# Nanobody swaps against a DUF5655 domain-containing protein

The target is a DUF5655 domain-containing protein from Bacteroidota.

Target sequence, possibly a single domain of the protein: MWTCPSCNRTFRNTNQMHTCKKVDMESFFLRRPPHFRGLYELIKKKTEMFGDFREEAVPPDVVFFKTKSTFLAVKIKKKWIDIQFFLDHLEDVPPVKKHLQTSKRRIAHLVSVDCEEDIDRQLMDWIKASYELISGA

Starting nanobody (VHH), numbered sequentially rather than by an antibody scheme: QVQLVESGGGLVQAGDSLRLSCAASGRTFSIFWMGWFRQAPGKERERVASIIIEDGSTDYADSVKGRFTISRDNAKRTLYLQMNTLKPEDTAVYYCAALDWNFNFYWGQGTQVTVSS

Structure prediction before any mutation:
């Protein structure tokens, strides 16, 4: 565990690469349920425990988490937050809403969350698997 | 919000090469995956080749592997399919497709490729 001396956030690895500057996402949460910011921050905090990545916010409502390429896309919608990740196998079970084989070894999956209980062990295991798949590619 | 326009189809002889182009316009920044599909008369549409935009990872149908190459010009927003060593069984309407981060598919109108023996 390492705490960045500049931004005071905690990461798995010493000198872990991250977006140290605060990402300006205030407009993404306008006209959204008040708890959505907390949900986003929870996903981000849990994901930071997997290792280095960059956060790239793209207006009006998408944040990409990247290593070599994007392993997680987080879309702040009106009624839920959409989470997209990649696996090397199909998980066609709830809460997966959509999936597509995008290359020989990558299947894009879409899950929606609207409460803290939706950010559960299964979801975080899938996000971790996506992180490992994309980082090892 | 995304428009795809194919070009480069035509009539060629077996063994010839042909290059298809797909020009993308509109809100293309949200596209993460593109592909070429084809449909021969009386058959279902099939994926021929695809590419993940961000890292360039490609995939090919077994029937075209080694003969066809998918590529993309990042600056021009154009997808290409280089088709070498064409066979009569490659005769089909070829479609460009794109997928955005919201799982919306976009399709072009298609371009005819005819390979005579």
């Amino acid at each position: 565990m390492w705490t960045c001396p500049s931004c005071n956030r905690t990461f798995r690895n010493t000198n872990q690469m991250h977006t140290c500057k605060k990402v300006d996402m205030e407009s993404f949460f306008l006209r959204r349920p008040p708890h959505f910011r907390g949900l986003y921050e929870l996903i981000k905090k849990k994901t930071e425990m997997f290792g280095d990545f960059r956060e790239e916010a793209v207006p009006p409502d998408v944040v990409f988490f990247k290593t070599k390429s994007t392993f997680l896309a987080v879309k702040i919608k009106k009624k839920w937050i959409d989470i997209q990740f990649f696996l090397d196998h199909l998980e066609d079970v709830p809460p997966v809403k959509k999936h597509l084989q995008t290359s020989k070894r990558r299947i894009a999956h879409l899950v929606s969350v609207d409460c803290e209980e939706d950010i559960d062990r299964q979801l975080m295991d899938w996000i971790k698997a996506s992180y490992e798949l994309i980082s090892g590619a | 919000q995304v428009q795809l326009v194919e070009s480069g189809g035509g009539l060629v002889q077996a063994g010839d090469s042909l290059r298809l182009s797909c020009a993308a316009s509109g809100r293309t920044f949200s596209i993460f995956w593109m592909g070429w599909f084809r449909q021969a008369p009386g058959k279902e549409r099939e994926r021929v080749a695809s590419i993940i935009i961000e890292d360039g990872s490609t995939d090919y149908a077994d029937s075209v592997k080694g003969r066809f190459t998918i590529s993309r010009d990042n600056a021009k927003r154009t997808l290409y399919l280089q088709m070498n060593t064409l066979k009569p069984e490659d005769t089909a309407v070829y479609y460009c497709a794109a997928l955005d981060w919201n799982f919306n598919f976009y399709w072009g109108q298609g371009t005819q490729v005819t390979v005579s023996s």

Every structure and binding effect described here is a computational prediction, not a measurement.

## p.Asp55Glu

This swap lengthens an acidic side chain in the binder's CDR2, where Asp55 forms a salt bridge with target Arg106. With p.Asp55Glu, predicted binding gets worse, so the starting design remains the baseline.

The variant cannot be placed reliably on the target, leaving its contacts unknown. Since the charge is preserved, the extra methylene may position the carboxylate poorly in this version of the interface.

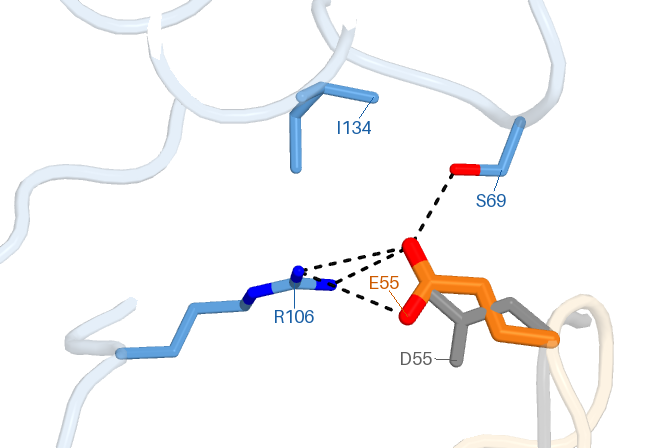
Binder swap p.Asp55Glu, with the old side chain in gray, the new one in orange, and target Ser69, Arg106 and Ile134 in blue. Here and below, any dashes link polar atoms that lie close in one sampled model; some don't hold up in repeat predictions, and the text doesn't count them.

## p.Ser30Gly

Binder Ser30, in CDR1, has no consistent contact with the target, and glycine removes its side chain. The prediction marks p.Ser30Gly as probably a neutral change, and the baseline keeps serine.

Gly30 makes no lasting contact either, which suggests that there is little to lose here.

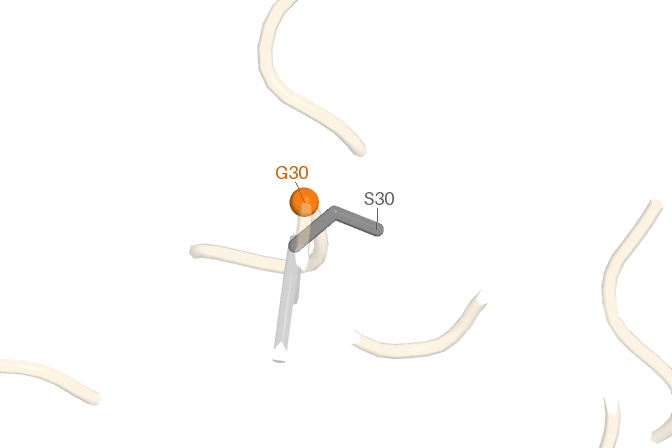
Binder swap p.Ser30Gly, with no target residue near enough to draw.

## p.Trp101Ser

Serine replaces Trp101 in the binder's CDR3. The tryptophan lies against target Phe64, Thr70, Ala73, Gln84 and Phe86, and its backbone hydrogen-bonds to target Lys75. When p.Trp101Ser is applied, binding is expected to weaken sharply, and the swap is dropped.

No dependable bound structure emerges. The likely problem is that a small polar side chain cannot cover the broad, partly aromatic surface that the indole buries.

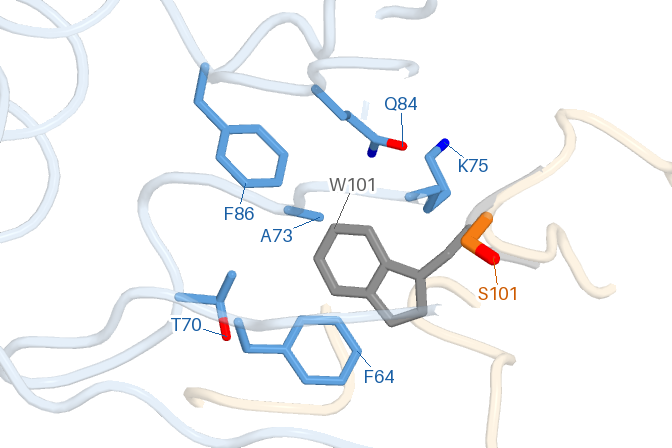
Binder swap p.Trp101Ser overlaid on the baseline pose, with target Phe64, Thr70, Ala73, Lys75, Gln84 and Phe86.

## p.Glu54Gln

Binder Glu54, in CDR2, forms a salt bridge with target Lys66. It also rests against the target loop residues Ser69 and Thr70, hydrogen-bonding to both the side chain and backbone of the latter. Glutamine keeps its shape but removes the charge. The p.Glu54Gln variant is predicted to bind less strongly, so Glu54 stays.

The variant's binding mode is uncertain. A neutral amide cannot form the salt bridge, and it trades an acceptor oxygen for a donor group, which may suit the target loop less well.

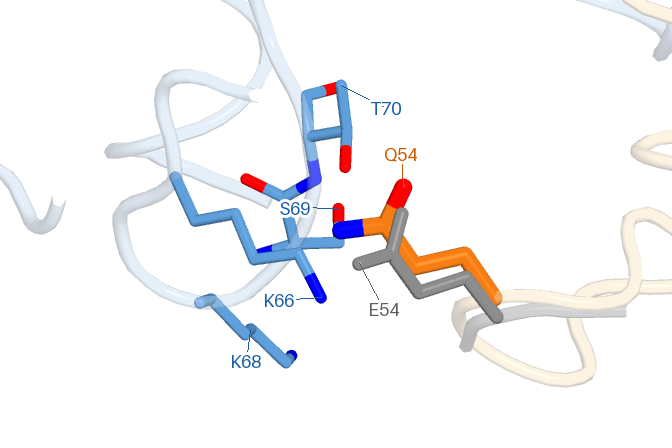
Binder swap p.Glu54Gln overlaid on the baseline pose, with target Lys66, Lys68, Ser69 and Thr70.

## p.Phe103Glu

Glutamate replaces binder Phe103, a CDR3 residue whose ring sits on the target's strands among Gln84, Lys98, His99, Leu100, Ala108 and Leu110. The p.Phe103Glu variant is expected to show far weaker binding than the baseline and is set aside.

Its contacts cannot be assigned with confidence. Burying a carboxylate against leucine and alanine side chains probably costs more than the nearby lysine could repay.

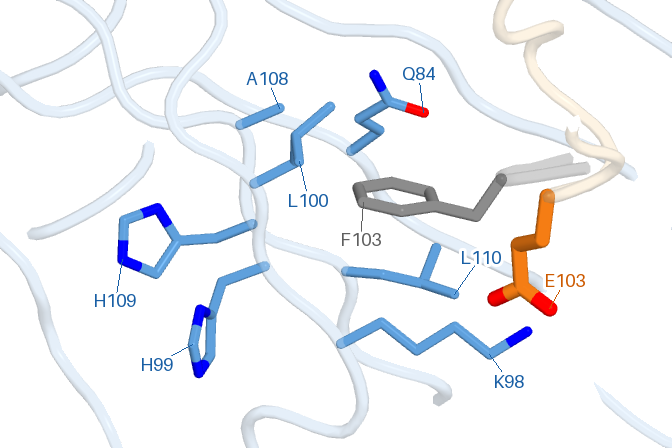
Binder swap p.Phe103Glu overlaid on the baseline pose, with target residues including Lys98, Leu100, Ala108 and Leu110.

## p.Ile52Arg and p.Asp55Asn

Both swaps fall in the binder's CDR2, where Ile52 touches target Thr102, Ser103 and Arg106, and Asp55 pairs with that same arginine. When it comes to this combination, predicted binding gets worse, and neither swap is kept.

The variant has no well-defined position on the target. Adding a positive charge and removing a negative one beside target Arg106 could create repulsion, but the two effects cannot be separated.

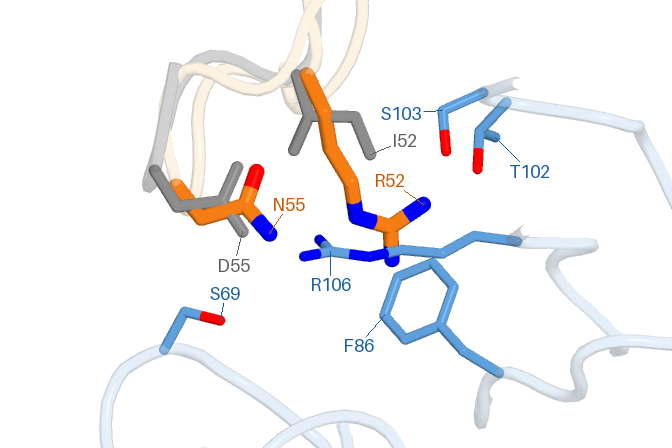
Binder swaps p.Ile52Arg and p.Asp55Asn overlaid on the baseline pose, with target Ser69, Phe86, Thr102, Ser103 and Arg106.

## p.Ser57Leu

Binder Ser57, in CDR2, hydrogen-bonds to target Arg106, and this swap puts a larger, nonpolar side chain in its place. By prediction, p.Ser57Leu is probably neutral for binding, and the baseline is unchanged.

Leu57 only grazes target Ser103 and Arg106. The serine's hydrogen bond appears to contribute little, perhaps because water can satisfy the same groups.

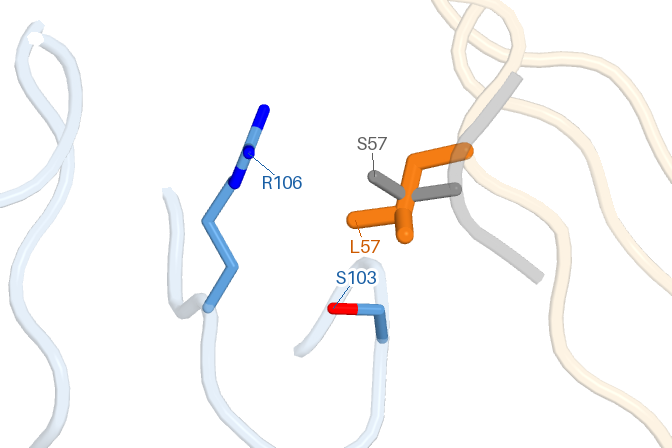
Binder swap p.Ser57Leu beside target Ser103 and Arg106.

## p.Asn102Lys

Lysine replaces binder Asn102, which hydrogen-bonds from CDR3 to target Lys77. With p.Asn102Lys applied, modelled binding weakens, so asparagine stays.

The resulting complex is too uncertain to reveal new contacts. A lysine side chain cannot accept the hydrogen bond, and it would plausibly be repelled by target Lys75 and Lys77.

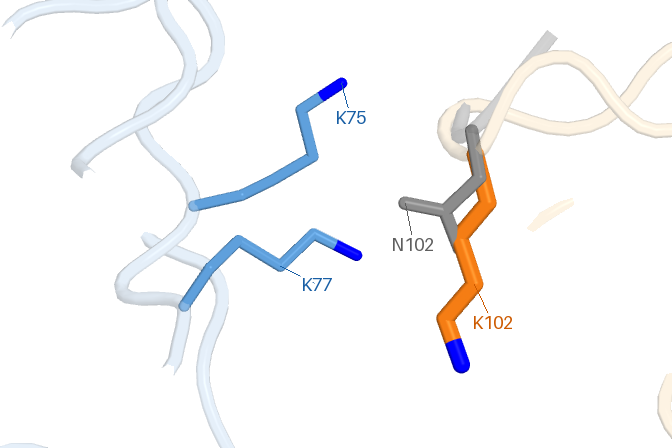
Binder swap p.Asn102Lys overlaid on the baseline pose, with target Lys75 and Lys77.

## p.Ser50Asn and p.Phe103Asn

Asparagine replaces both binder Ser50, which brushes target Thr102 from CDR2, and binder Phe103, which covers the patch around target Leu100, Ala108 and Leu110. This variant is predicted to bind much less strongly and is not carried forward.

No trustworthy placement is found. Losing the ring is a plausible cause, in line with p.Phe103Glu, although the larger side chain at binder position 50 may also contribute.

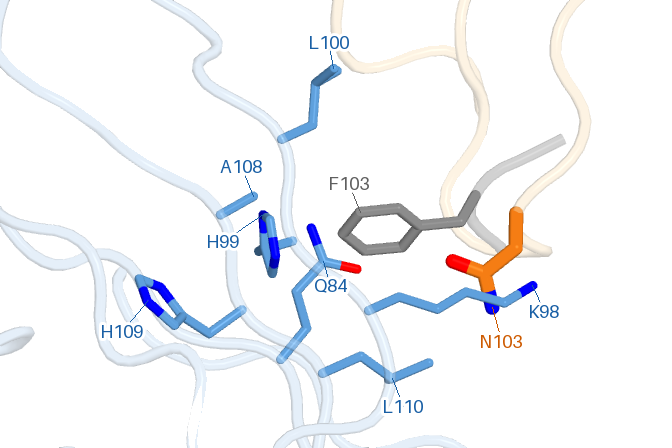
Binder swap p.Phe103Asn overlaid on the baseline pose, with target residues including Gln84, Leu100, Ala108 and Leu110.

## p.Phe32Ile

Binder Phe32, in CDR1, leans on target Phe86 and Thr102. Isoleucine is also hydrophobic, but shorter and branched. The p.Phe32Ile variant is expected to show weaker binding than the baseline, which keeps its ring.

How the variant sits on the target is unresolved. Hydrophobicity alone seems insufficient here, and the reach and flat face of an aromatic ring may be needed to meet target Phe86.

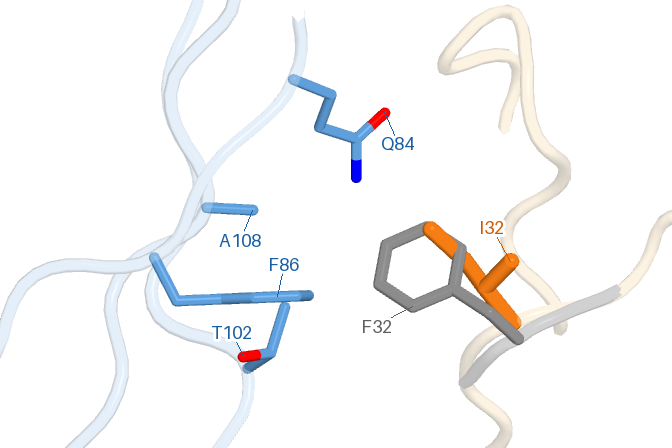
Binder swap p.Phe32Ile overlaid on the baseline pose, with target Gln84, Phe86, Thr102 and Ala108.

## p.Asp55Met and p.Asn102Val

Nonpolar side chains replace binder Asp55, the salt-bridge partner of target Arg106, and binder Asn102, the hydrogen-bond partner of target Lys77. For this pair, computed binding gets worse, and both swaps are discarded.

The new contacts are not reliably defined. Neither side chain can reproduce the polar interaction it replaces, so either or both could account for the loss.

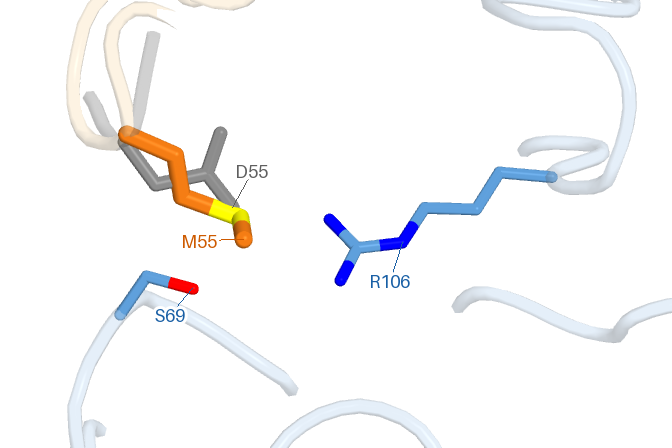
Binder swap p.Asp55Met beside target Ser69 and Arg106.

## p.Asp55Ser and p.Leu99Arg

Serine replaces binder Asp55 opposite target Arg106, while arginine replaces binder Leu99, a CDR3 residue resting on target Leu100. The prediction points to a much worse binder, and the baseline stands.

The variant yields no convincing bound arrangement. It gives up an acid beside an arginine and puts a bulky charge at a leucine-to-leucine contact. Both are plausible penalties, and their shares are unknown.

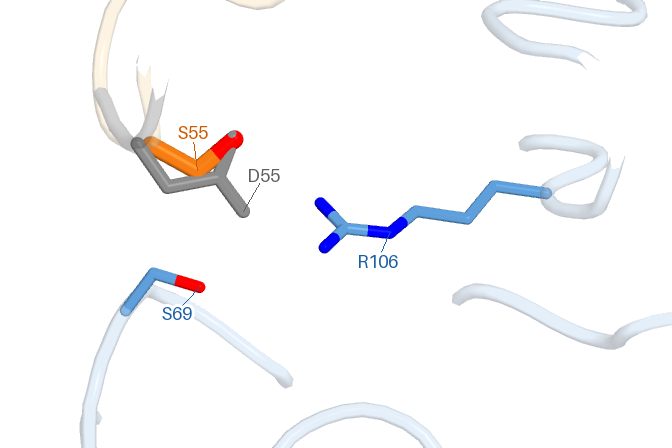
Binder swap p.Asp55Ser overlaid on the baseline pose, with target Ser69 and Arg106.

## p.Phe32Tyr and p.Phe105Leu

One swap adds a hydroxyl to binder Phe32, which contacts target Phe86 and Thr102. The other shrinks binder Phe105, which meets target Leu100 from CDR3. When both are applied, binding is predicted to strengthen, and this variant becomes the baseline.

Tyr32 lies against target Gln84 and Phe86 and hydrogen-bonds to the glutamine, while Leu105 still reaches target Leu100. Contacts also shift elsewhere. In the binder's framework, Arg47 now touches target Ser103, and Asp62 forms a salt bridge with target Lys104. Binder Asp55 and Ser57 lose their bonds to target Arg106.

Keeping a ring while adding a hydrogen bond is an attractive explanation, but neither swap is tested alone, so the gain belongs to the pair.

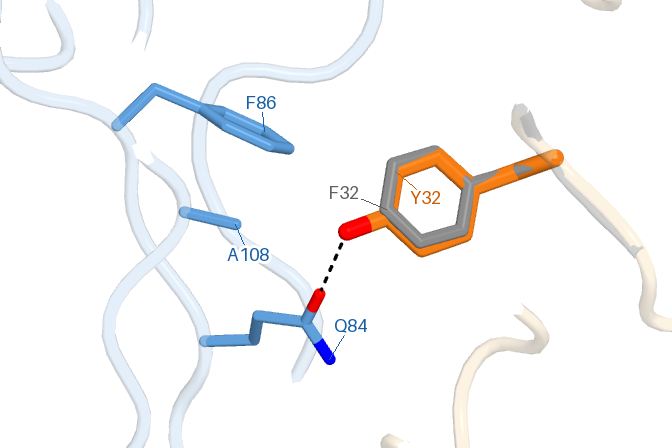
Binder swap p.Phe32Tyr, with the old binder overlaid on the new pose beside target Gln84, Phe86 and Ala108.

## p.Asp55Glu with Tyr32 and Leu105 in place

Glutamate again replaces binder Asp55, which in the current baseline makes a backbone hydrogen bond to target Arg12 and no longer pairs with target Arg106. This p.Asp55Glu variant is predicted to bind more strongly and becomes the baseline.

Glu55 restores the salt bridge with target Arg106, and it touches and hydrogen-bonds to target Ser69. The same swap is unfavorable in the starting design, where aspartate already reaches the arginine. The extra length probably helps only once the interface has shifted, so a swap's value can depend on its background.

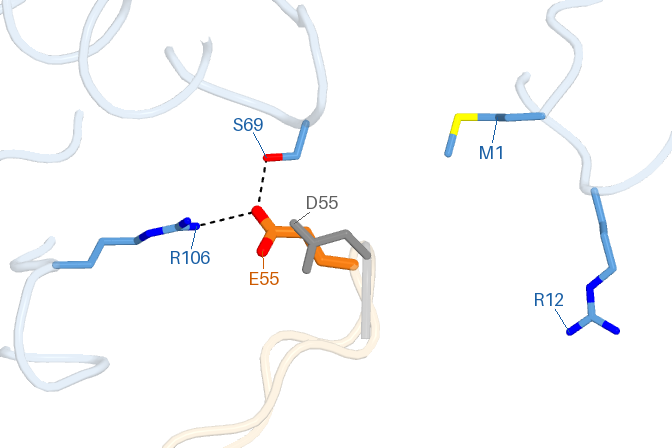
Binder swap p.Asp55Glu beside target Met1, Arg12, Ser69 and Arg106.

## p.Ile52Phe

An aromatic ring replaces binder Ile52, the CDR2 residue that now rests against target Arg106. The p.Ile52Phe variant is expected to show far stronger binding than the baseline and takes its place.

Phe52 keeps that contact and extends to target Phe86 and Thr102. Binder Trp101 gains a backbone hydrogen bond to target Gln84, while binder Glu55 loses its hydrogen bond to target Ser69. The ring probably fills space that isoleucine leaves open, without the positive charge that arginine brings to this position.

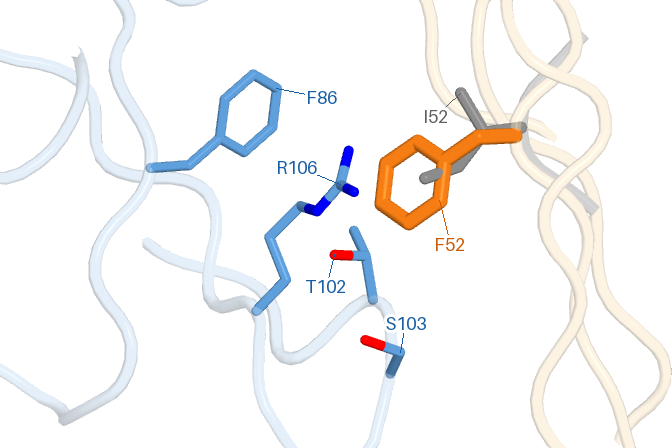
Binder swap p.Ile52Phe beside target Phe86, Thr102, Ser103 and Arg106.

## p.Phe103Thr

Threonine replaces binder Phe103, whose ring now spans target Gln84, Lys98, His99, Leu100, Ala108, His109 and Leu110. With p.Phe103Thr, predicted binding gets much worse, so phenylalanine stays.

Thr103 hydrogen-bonds to target Gln84, but its packing shrinks to target Lys98 and Leu110. Binder Asn102 trades a hydrogen bond with target Lys75 for one with target Asp82, and binder Asn104 gains one with target Lys98. Binder Glu55 no longer rests on target Ser69. The new polar bonds apparently cannot make up for the nonpolar surface that the ring buries.

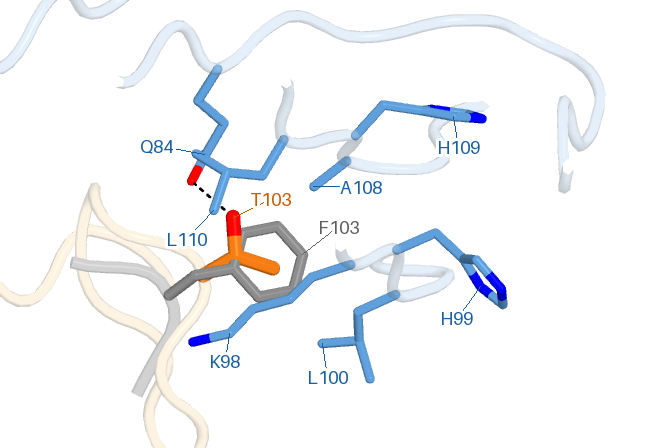
Binder swap p.Phe103Thr beside target Gln84, Lys98, His99, Leu100, Ala108, His109 and Leu110.

## Combined design: p.Phe32Tyr, p.Ile52Phe, p.Asp55Glu and p.Phe105Leu

The best design overall carries these four swaps. It is predicted to bind far better than the starting nanobody, and its interface is modelled with confidence.

Final sequence: QVQLVESGGGLVQAGDSLRLSCAASGRTFSIYWMGWFRQAPGKERERVASIFIEEGSTDYADSVKGRFTISRDNAKRTLYLQMNTLKPEDTAVYYCAALDWNFNLYWGQGTQVTVSS

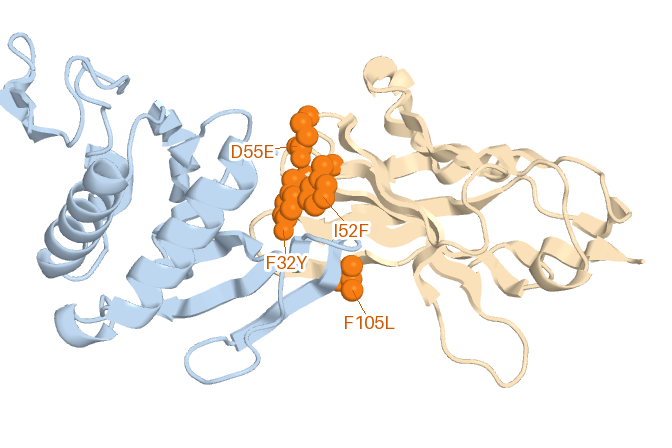
The whole final complex, with the target in pale blue, the binder in pale orange and the side chains that differ from the start as orange spheres.

## What this target wants from a binder

The predictions favor aromatic side chains across the target's strands. Binder Trp101 covers the area around target Phe64, Ala73 and Phe86, and binder Phe103 covers target Leu100, Ala108 and Leu110. Phenylalanine at binder position 52 adds a large predicted gain, reaching from target Arg106 to Phe86. Binder position 32 also seems to want a ring, with tyrosine favored in combination with leucine at 105.

Around this core, the predictions favor partners for the target's basic residues. These are glutamate at binder position 54 for target Lys66, an acid at 55 of the length needed to meet target Arg106, and asparagine at 102 near target Lys75 and Lys77. Binder positions 30 and 57 tolerate the swaps tried.

The predictions argue most strongly against small polar or charged replacements for binder Trp101 and Phe103, even where new hydrogen bonds form. They also disfavor neutralizing binder Glu54 or placing lysine at 102. Arginine at binder position 52 or 99 and loss of the acid at 55 look risky too, though that evidence comes only from paired swaps.